# Designing a minibinder against a Lentisphaera transcriptional regulator

The target is a two-component transcriptional regulator of the winged helix family from Lentisphaera, or possibly one domain of it.

Target sequence: MRKILLVDDEPTVLKLTTMILERQNFEITSFDSPLKALEATDPNDYDLIISDLVMPKLNGLKFLKEIRNQAPDSKAIIISASADIARLQETDETDTQYLSKPFKFDELVDLINSVLE

Starting binder sequence: QESSAARIRRIQSLLRQLQLFLPELKEMFRAAADAASHHHHHSDEDIEEIREMIKFLIDNIEKLASQ

A model of the two together, with the target as the first chain:
Amino acid sequence: MRKILLVDDEPTVLKLTTMILERQNFEITSFDSPLKALEATDPNDYDLIISDLVMPKLNGLKFLKEIRNQAPDSKAIIISASADIARLQETDETDTQYLSKPFKFDELVDLINSVLE
Amino acid sequence: QESSAARIRRIQSLLRQLQLFLPELKEMFRAAADAASHHHHHSDEDIEEIREMIKFLIDNIEKLASQ
């Protein structure tokens, strides 16, 4: 069973995404704060990190940088408004995938499966 | 402090995201309803609260989407 660390400060989306992904046989550890996730987890325990980009106190890219200080090969999906995606993809040399919101659930699952191959 | 216009845009973006999850949410609701009807005891009050919450979210998402 693949293990996913999920971070999103919007509690309804976080809860719903967690429930739906668990039905797809993923093991989800979720946090409503990137700081809580950094305090409570070892990123080497996860096959994939999924984070929203825009969050209070620590945005998703900075969160991922902190993750990769501990686990340099961490696979990640950053969820962001579509206005940012093309710029982020062109300037980001890391192995980070981007998903524009709003997204359909099957788009998320397809991307997860693509990253985990 | 967030302005009223920024709050409205944030709520609209949230509802659009929830709307795109609606098909999977409806399937989860249907599966939970089927599981409850096949069980012989009805002591799973937490499951019923989740179903009512999901139904409430679905109804409000559909109402907003129809505007």
């Amino acid at each position: 069973m693949r293990k996913i660390l999920l971070v999103d400060d919007e509690p309804t989306v976080l809860k719903l995404t967690t429930m739906i992904l668990e039905r797809q046989n993923f093991e989800i550890t979720s946090f409503d704060s990137p700081l809580k996730a950094l305090e409570a987890t070892d990123p080497n325990d996860y096959d994939l990190i999924i984070s929203d980009l825009v969050m209070p106190k620590l945005n998703g890219l900075k969160f991922l940088k902190e993750i990769r200080n501990q686990a340099p090969d961490s696979k990640a999906i950053i969820i962001s408004a579509s206005a940012d995606i093309a710029r982020l993809q062109e300037t980001d040399e890391t192995d980070t995938q981007y998903l524009s919101k709003p997204f359909k659930f099957d788009e998320l699952v397809d991307l997860i499966n693509s990253v985990l191959e | 402090q967030e302005s009223s216009a920024a709050r409205i845009r944030r709520i609209q973006s949230l509802l659009r995201q929830l709307q795109l999850f609606l098909p999977e949410l409806k399937e989860m609701f249907r599966a939970a309803a089927d599981a409850a009807s096949h069980h012989h005891h009805h002591s799973d009050e937490d499951i019923e609260e989740i179903r009512e919450m999901i139904k409430f979210l679905i109804d409000n998402i559909e109402k907003l989407a129809s505007q």

Every structure and binding effect described here is a computed prediction, and however plausible, none has been measured.

## The nonpolar face of the first helix

Trial 1 makes the swap L18→A in the binder's first helix, where the leucine rests against the target's T12. Predicted binding is weaker than for the starting design, and the variant cannot be placed on the target with confidence. Alanine is probably too short to cover the threonine as leucine does. The starting design remains the best design so far.

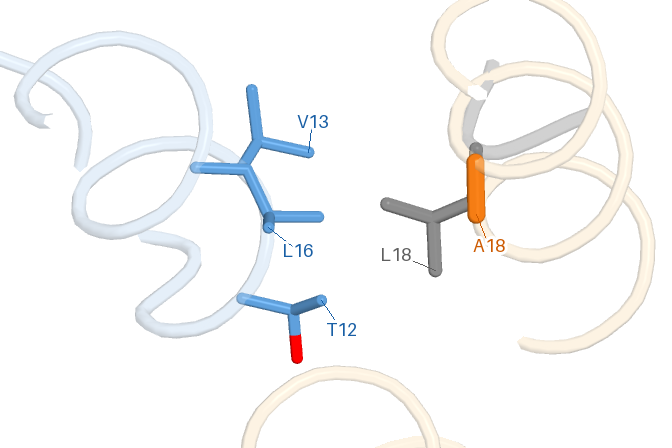
L18→A beside target T12, V13 and L16, with the old side chain in gray, the new one in orange and the target's residues in blue. Each close-up shows one of several predicted models, with close polar atoms joined by dashes; the text counts only contacts that most of the models share.

Further along that helix, M28 lies against target M19, I20 and R23, and trial 2 tests M28→D. Predicted affinity falls sharply, with no reliable bound arrangement, and the swap is dropped. Aspartate might seem a natural partner for the arginine, but it likely brings a charge, which is costly to strip of water, up against the nonpolar M19 and I20.

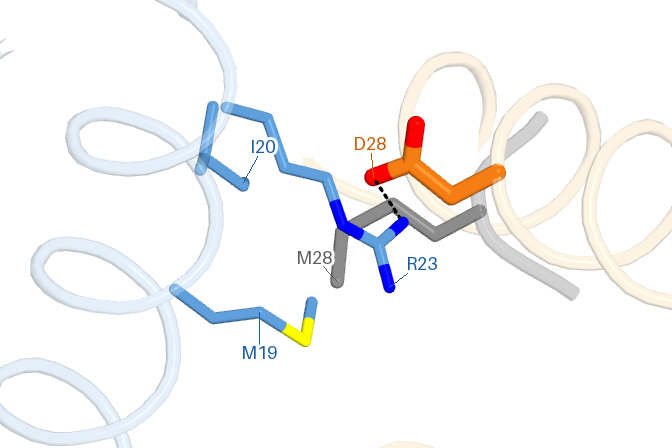
M28→D with target M19, I20 and R23.

In trial 3, L25→K replaces a first-helix leucine that contacts target L16. The swap is predicted to be deleterious and is not kept. How this variant would sit on the target is uncertain, but lysine's charged tip is presumably a poor neighbour for a leucine side chain.

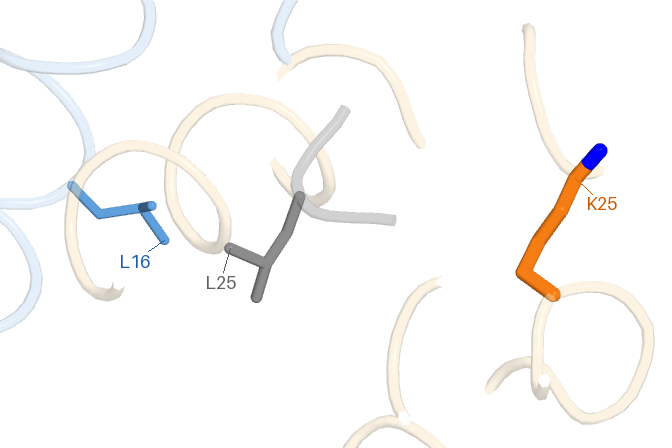
L25→K near target L16, with the variant laid onto the earlier design's pose.

## Around target F105 and R23

Trial 4 combines F21→L/E49→D. The binder's F21 reaches across target L16, T17, I20, F103 and F105, while E49, in the second helix, makes no lasting contact. The modelled interface improves, and both swaps enter the best design so far.

L21 now lies against target K104 and F105, and D49 forms a salt bridge with target R23. The binder's E24 leaves target I20, leans on K104 and hydrogen-bonds to the backbone of F105 and D106, while the binder's R16 loses its packing against target P102. A smaller residue at 21 may let the helix settle differently along this stretch. Since the swaps arrive together, however, neither can be given the credit.

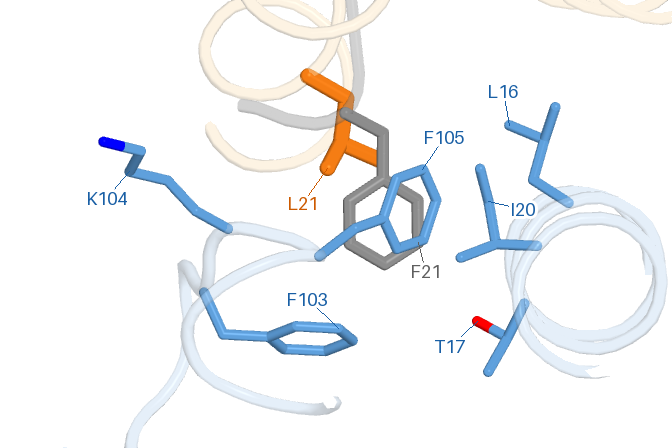
F21→L among target L16, T17, I20, F103, K104 and F105.

The second helix also has D46 in a salt bridge with target R23. Trial 5, D46→A, is predicted to diminish binding, so the aspartate stays. Alanine only grazes the arginine and cannot pair with its charge, which is the likely cost. The first helix adjusts too: L21 and E24 lose target K104, and E24 loses its hydrogen bond to F105. New contacts, such as the binder's Q17 with target V13 and L21 with target L16, apparently do not compensate.

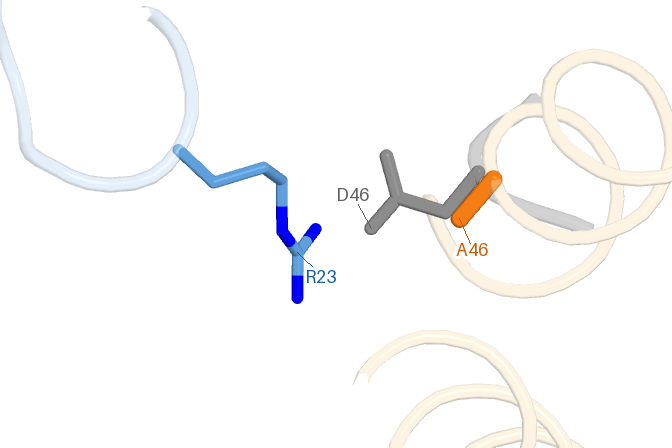
D46→A beside target R23, with the old binder laid onto the new pose.

## The second helix and target L16

Trial 6 introduces L57→K at a binder position that only brushes target L16. Predicted binding is much weaker, no trustworthy pose emerges, and the swap is discarded. So light a contact does not explain so large a loss. The leucine may also help hold the binder's helices together, or lysine may put a charge too near the target's nonpolar surface.

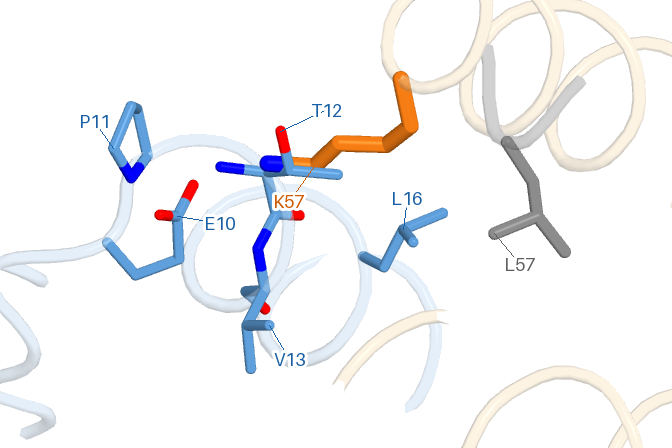
L57→K near target T12, V13 and L16, with the variant laid onto the earlier design's pose.

The swaps in trial 7 are R16→V/M53→K. The binder's R16 has only a glancing contact with target P102, whereas M53 spreads over target L16, M19 and I20. Together they are predicted to be strongly deleterious, and neither is kept. The variant has no dependable placement on the target. A charge in the middle of that hydrophobic patch is the obvious suspect, though this trial cannot separate it from the effect of V16.

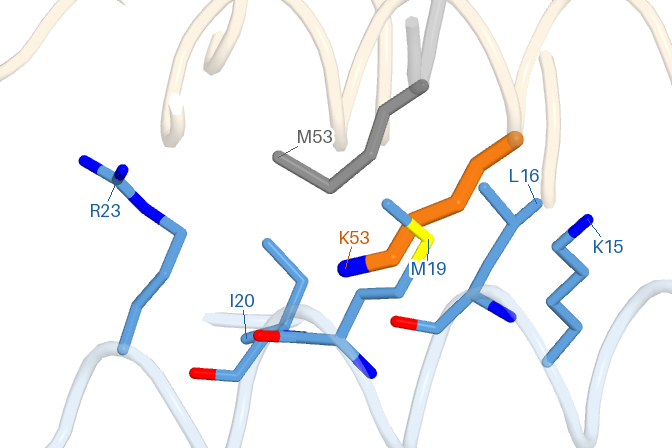
M53→K facing target L16, M19 and I20, with the variant laid onto the earlier design's pose.

Trial 8 changes that methionine alone, with M53→I, putting another nonpolar residue opposite target L16, M19 and I20. The modelled interface deteriorates greatly, and methionine is retained. I53 touches target K15, L16 and M19 but misses I20. In the first helix, L21 and E24 again let go of target K104, and the hydrogen bond from E24 to F105 disappears, although L21 gains target L16. Hydrophobicity alone seems insufficient at 53: isoleucine branches near the backbone and probably cannot match the reach of a long, flexible methionine.

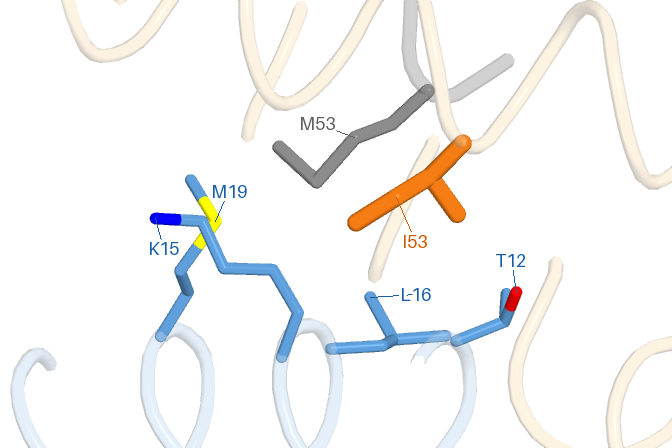
M53→I with target T12, K15, L16 and M19, the old binder laid onto the new pose.

One helical turn on, the binder's F56 covers target T12, K15 and L16. Trial 9 adds a hydroxyl to its ring with F56→Y. Predicted affinity rises, and Y56 becomes part of the best design so far. The tyrosine touches the same residues, so the contacts do not explain the gain. A ring with a polar tip may simply suit a spot where nonpolar L16 meets polar T12 and K15.

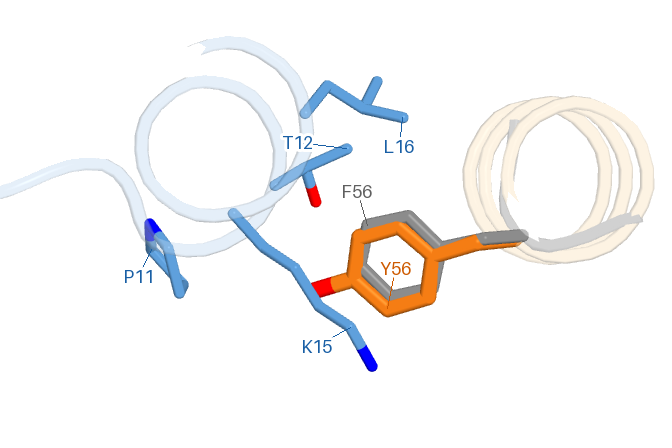
F56→Y against target P11, T12, K15 and L16.

## The first helix along target P102 to D106

Trial 10 tests E24→W. The binder's glutamate lies against target K104 and F105 and hydrogen-bonds to the backbone of F105 and D106, but it also sits near the like charge of D106. The swap is predicted to diminish binding severely and is set aside. No convincing complex is obtained. Tryptophan removes the charge repulsion, but it cannot accept hydrogen bonds as a carboxylate does, and its bulk may not fit. Those backbone bonds plausibly outweigh the repulsion.

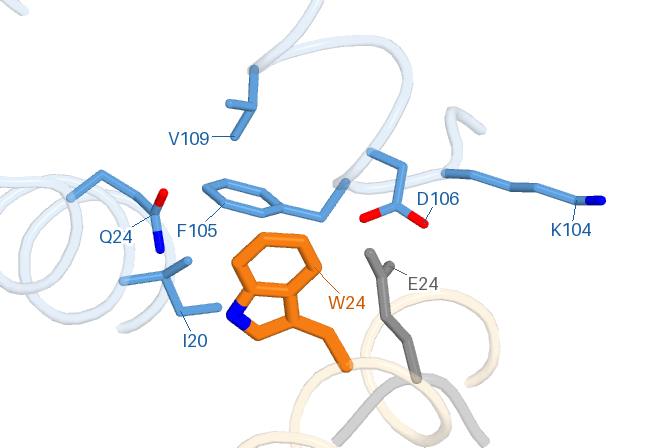
E24→W near target I20, K104, F105 and D106.

The binder's L25 by now rests on target F105, and trial 11 makes the swap L25→H. Predicted binding is far weaker, so leucine stays. The histidine finds no stable partner and the binder shifts on the target. Its L21 and E24 lose target K104, and E24 loses its bond to F105, while L22 meets target L16, I58 meets T12, and R51 forms a salt bridge with E10. Together with the lysine result, this suggests that position 25 needs a nonpolar side chain.

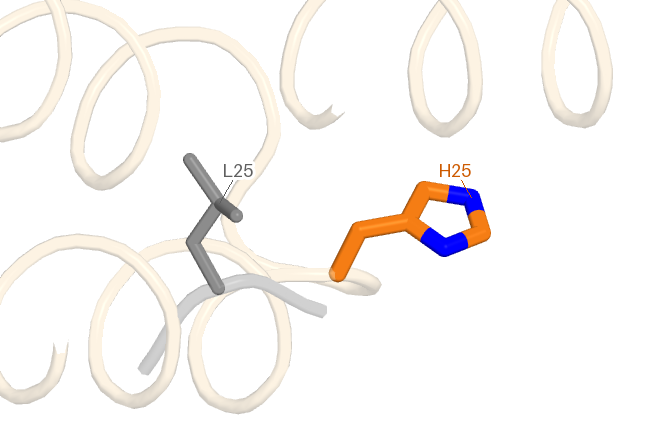
L25→H, with the old binder laid onto the new pose and no target residue close enough to be drawn.

In trial 12, L20→V shortens a binder side chain that contacts the target's loop residues P102, F103 and K104. This is predicted to be beneficial, and V20 joins the best design so far. Valine keeps P102 and K104 and gives up F103. The contacts offer no clear reason for the gain, though a compact side chain may sit more comfortably against the loop.

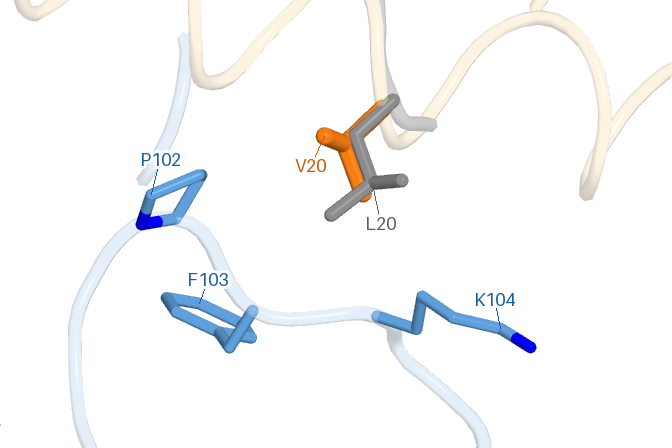
L20→V beside target P102, F103 and K104.

## The second helix at target T12 and R23

Toward the end of the second helix, N60 touches target T12 and hydrogen-bonds to it. With N60→R in trial 13, predicted affinity falls, and the swap is not carried forward. Arginine preserves both interactions with T12 and adds a salt bridge to target E10, while the binder's E52 loses contact with target M19. An exposed salt bridge often yields little because both charges are already well solvated. Here it may not repay the lost packing and the cost of ordering a long side chain.

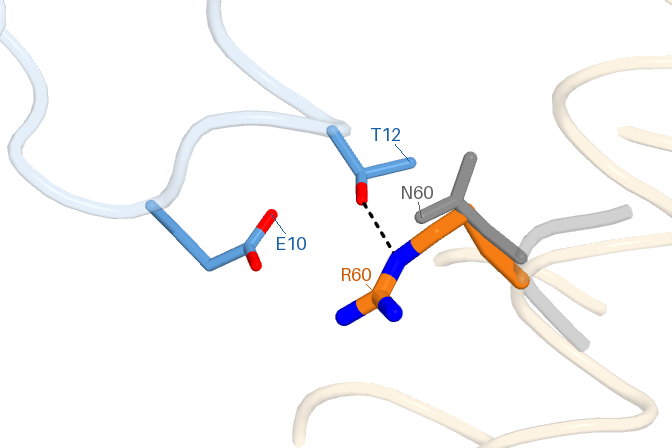
N60→R with target E10 and T12.

Trial 14 pairs I50→Y/R51→K. The binder's I50 sits against target R23, and R51 has no consistent contact. The modelled interface deteriorates markedly, and both swaps are dropped. Y50 leaves R23 and just skims target D106, while K51 remains out of contact. The binder's Q17 loses its packing on target P102 and F103, and E24 its bond to F105, even as R10 pairs with target E10, L14 meets T12 and D49 leans on R23. The bulky tyrosine may displace the binder, but the swaps are not tested separately.

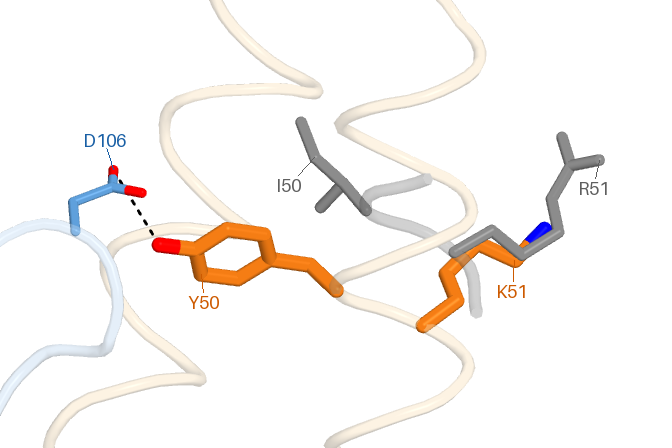
I50→Y/R51→K with target D106, the old binder laid onto the new pose.

Trial 15 returns to D46→A, now in a binder carrying V20 and Y56, where the aspartate still forms its salt bridge with target R23. This time predicted binding is much weaker, and D46 is again retained. Alanine scarcely reaches the arginine and no other contact changes are evident, which points more directly to the charge pair as the cause.

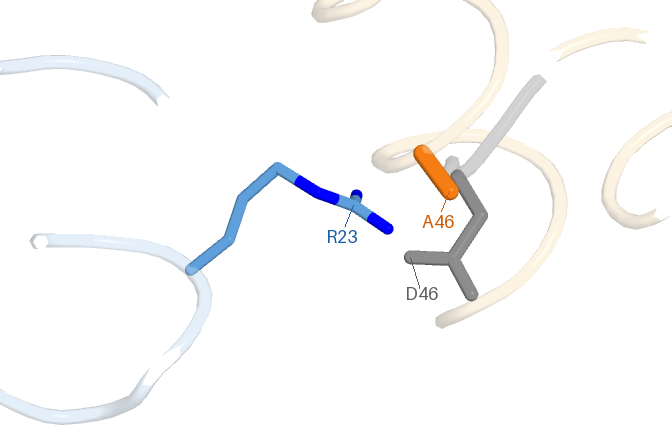
D46→A next to target R23.

In trial 16, D46→A/I50→Y replaces both the binder's salt-bridge partner for target R23 and the isoleucine lying against that arginine. Predicted affinity falls steeply, the binder's position becomes uncertain, and the pair is rejected. D46→A is already very costly by itself, so all that can be said of Y50 is that it provides no rescue.

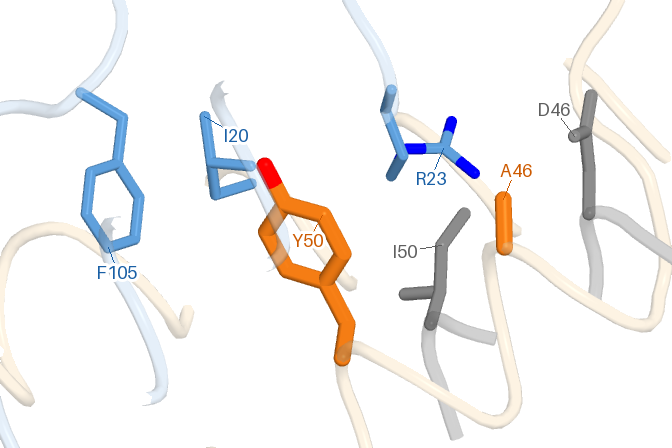
D46→A/I50→Y near target I20, R23 and F105, with the variant laid onto the earlier design's pose.

Trial 17 tries I50→Y/N60→R, altering the binder's contact with target R23 and its hydrogen bond to target T12. The combination is predicted to be highly deleterious, and the best design so far is unchanged.

The binder moves, leaving Y50 without a steady contact. R60 pairs with target E10 and touches P11 and T12, but the hydrogen bond is gone. Salt bridges appear from the binder's R10 to target D9 and E10 and from D49 to R23, while Q17 loses its packing on the target's loop and E24 its bond to F105. Because N60→R alone costs less, tyrosine at 50 probably adds to the damage.

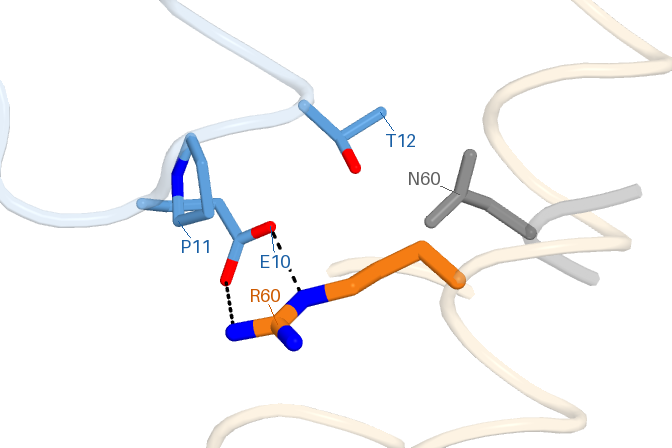
N60→R with target E10, P11 and T12.

## Position 21 and target F105

Trial 18 makes the swap L21→S, where the binder's leucine nestles against target K104 and F105. It is predicted to diminish binding greatly and is not kept. The variant yields no credible pose. Serine is small and polar, and likely leaves bare the nonpolar surface that leucine covers.

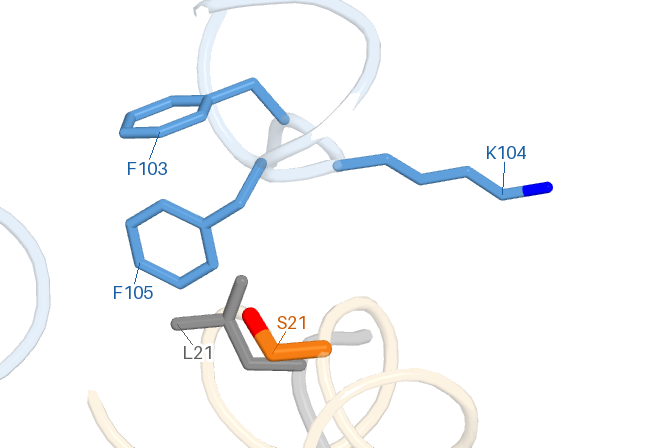
L21→S beside target F103, K104 and F105.

## What this target wants from a binder

The best design overall is the one from trial 12, carrying L20→V/F21→L/E49→D/F56→Y. Its predicted binding is much stronger than that of the starting design, and its interface is modelled with confidence.

Final binder sequence: QESSAARIRRIQSLLRQLQVLLPELKEMFRAAADAASHHHHHSDEDIEDIREMIKYLIDNIEKLASQ

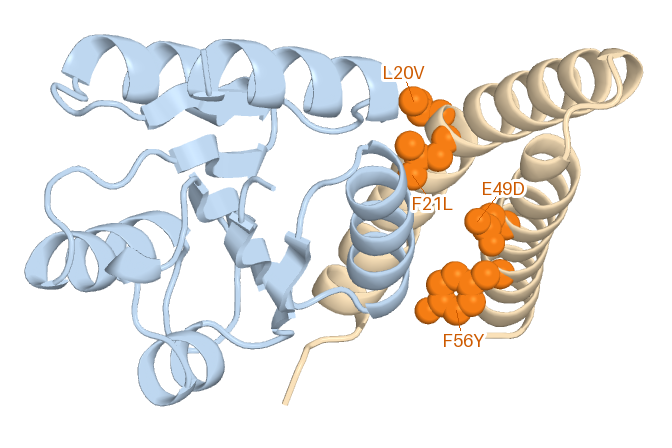
The whole final complex, with the target in pale blue, the binder in pale orange and the side chains that differ from the start as orange spheres.

The predictions favor nonpolar side chains over the target's L16, M19, I20 and F105. On the binder, that means leucines at 21, 25 and 57 and methionines at 28 and 53, with leucine at 18 covering target T12. Shape matters as well: methionine is preferred to isoleucine at 53, valine to leucine at 20, and tyrosine to phenylalanine at 56.

Around this core, the models favor well-placed polar groups. The binder's E24 bonds to the backbone of target F105 and D106, N60 bonds to target T12, and D46 pairs with target R23, supported by I50. The binder's Q17 also bonds to the backbone of target F103, though it is never varied. The value of D49 is unresolved, since it arrives with L21 and its salt bridge does not persist in the final model.

The predictions argue against charged or polar residues in the nonpolar core, against trimming 18 or 46 to alanine, and against large aromatic rings at 24 and probably 50. They also give no reason to pursue a salt bridge with target E10, as every variant that gains one has weaker predicted binding.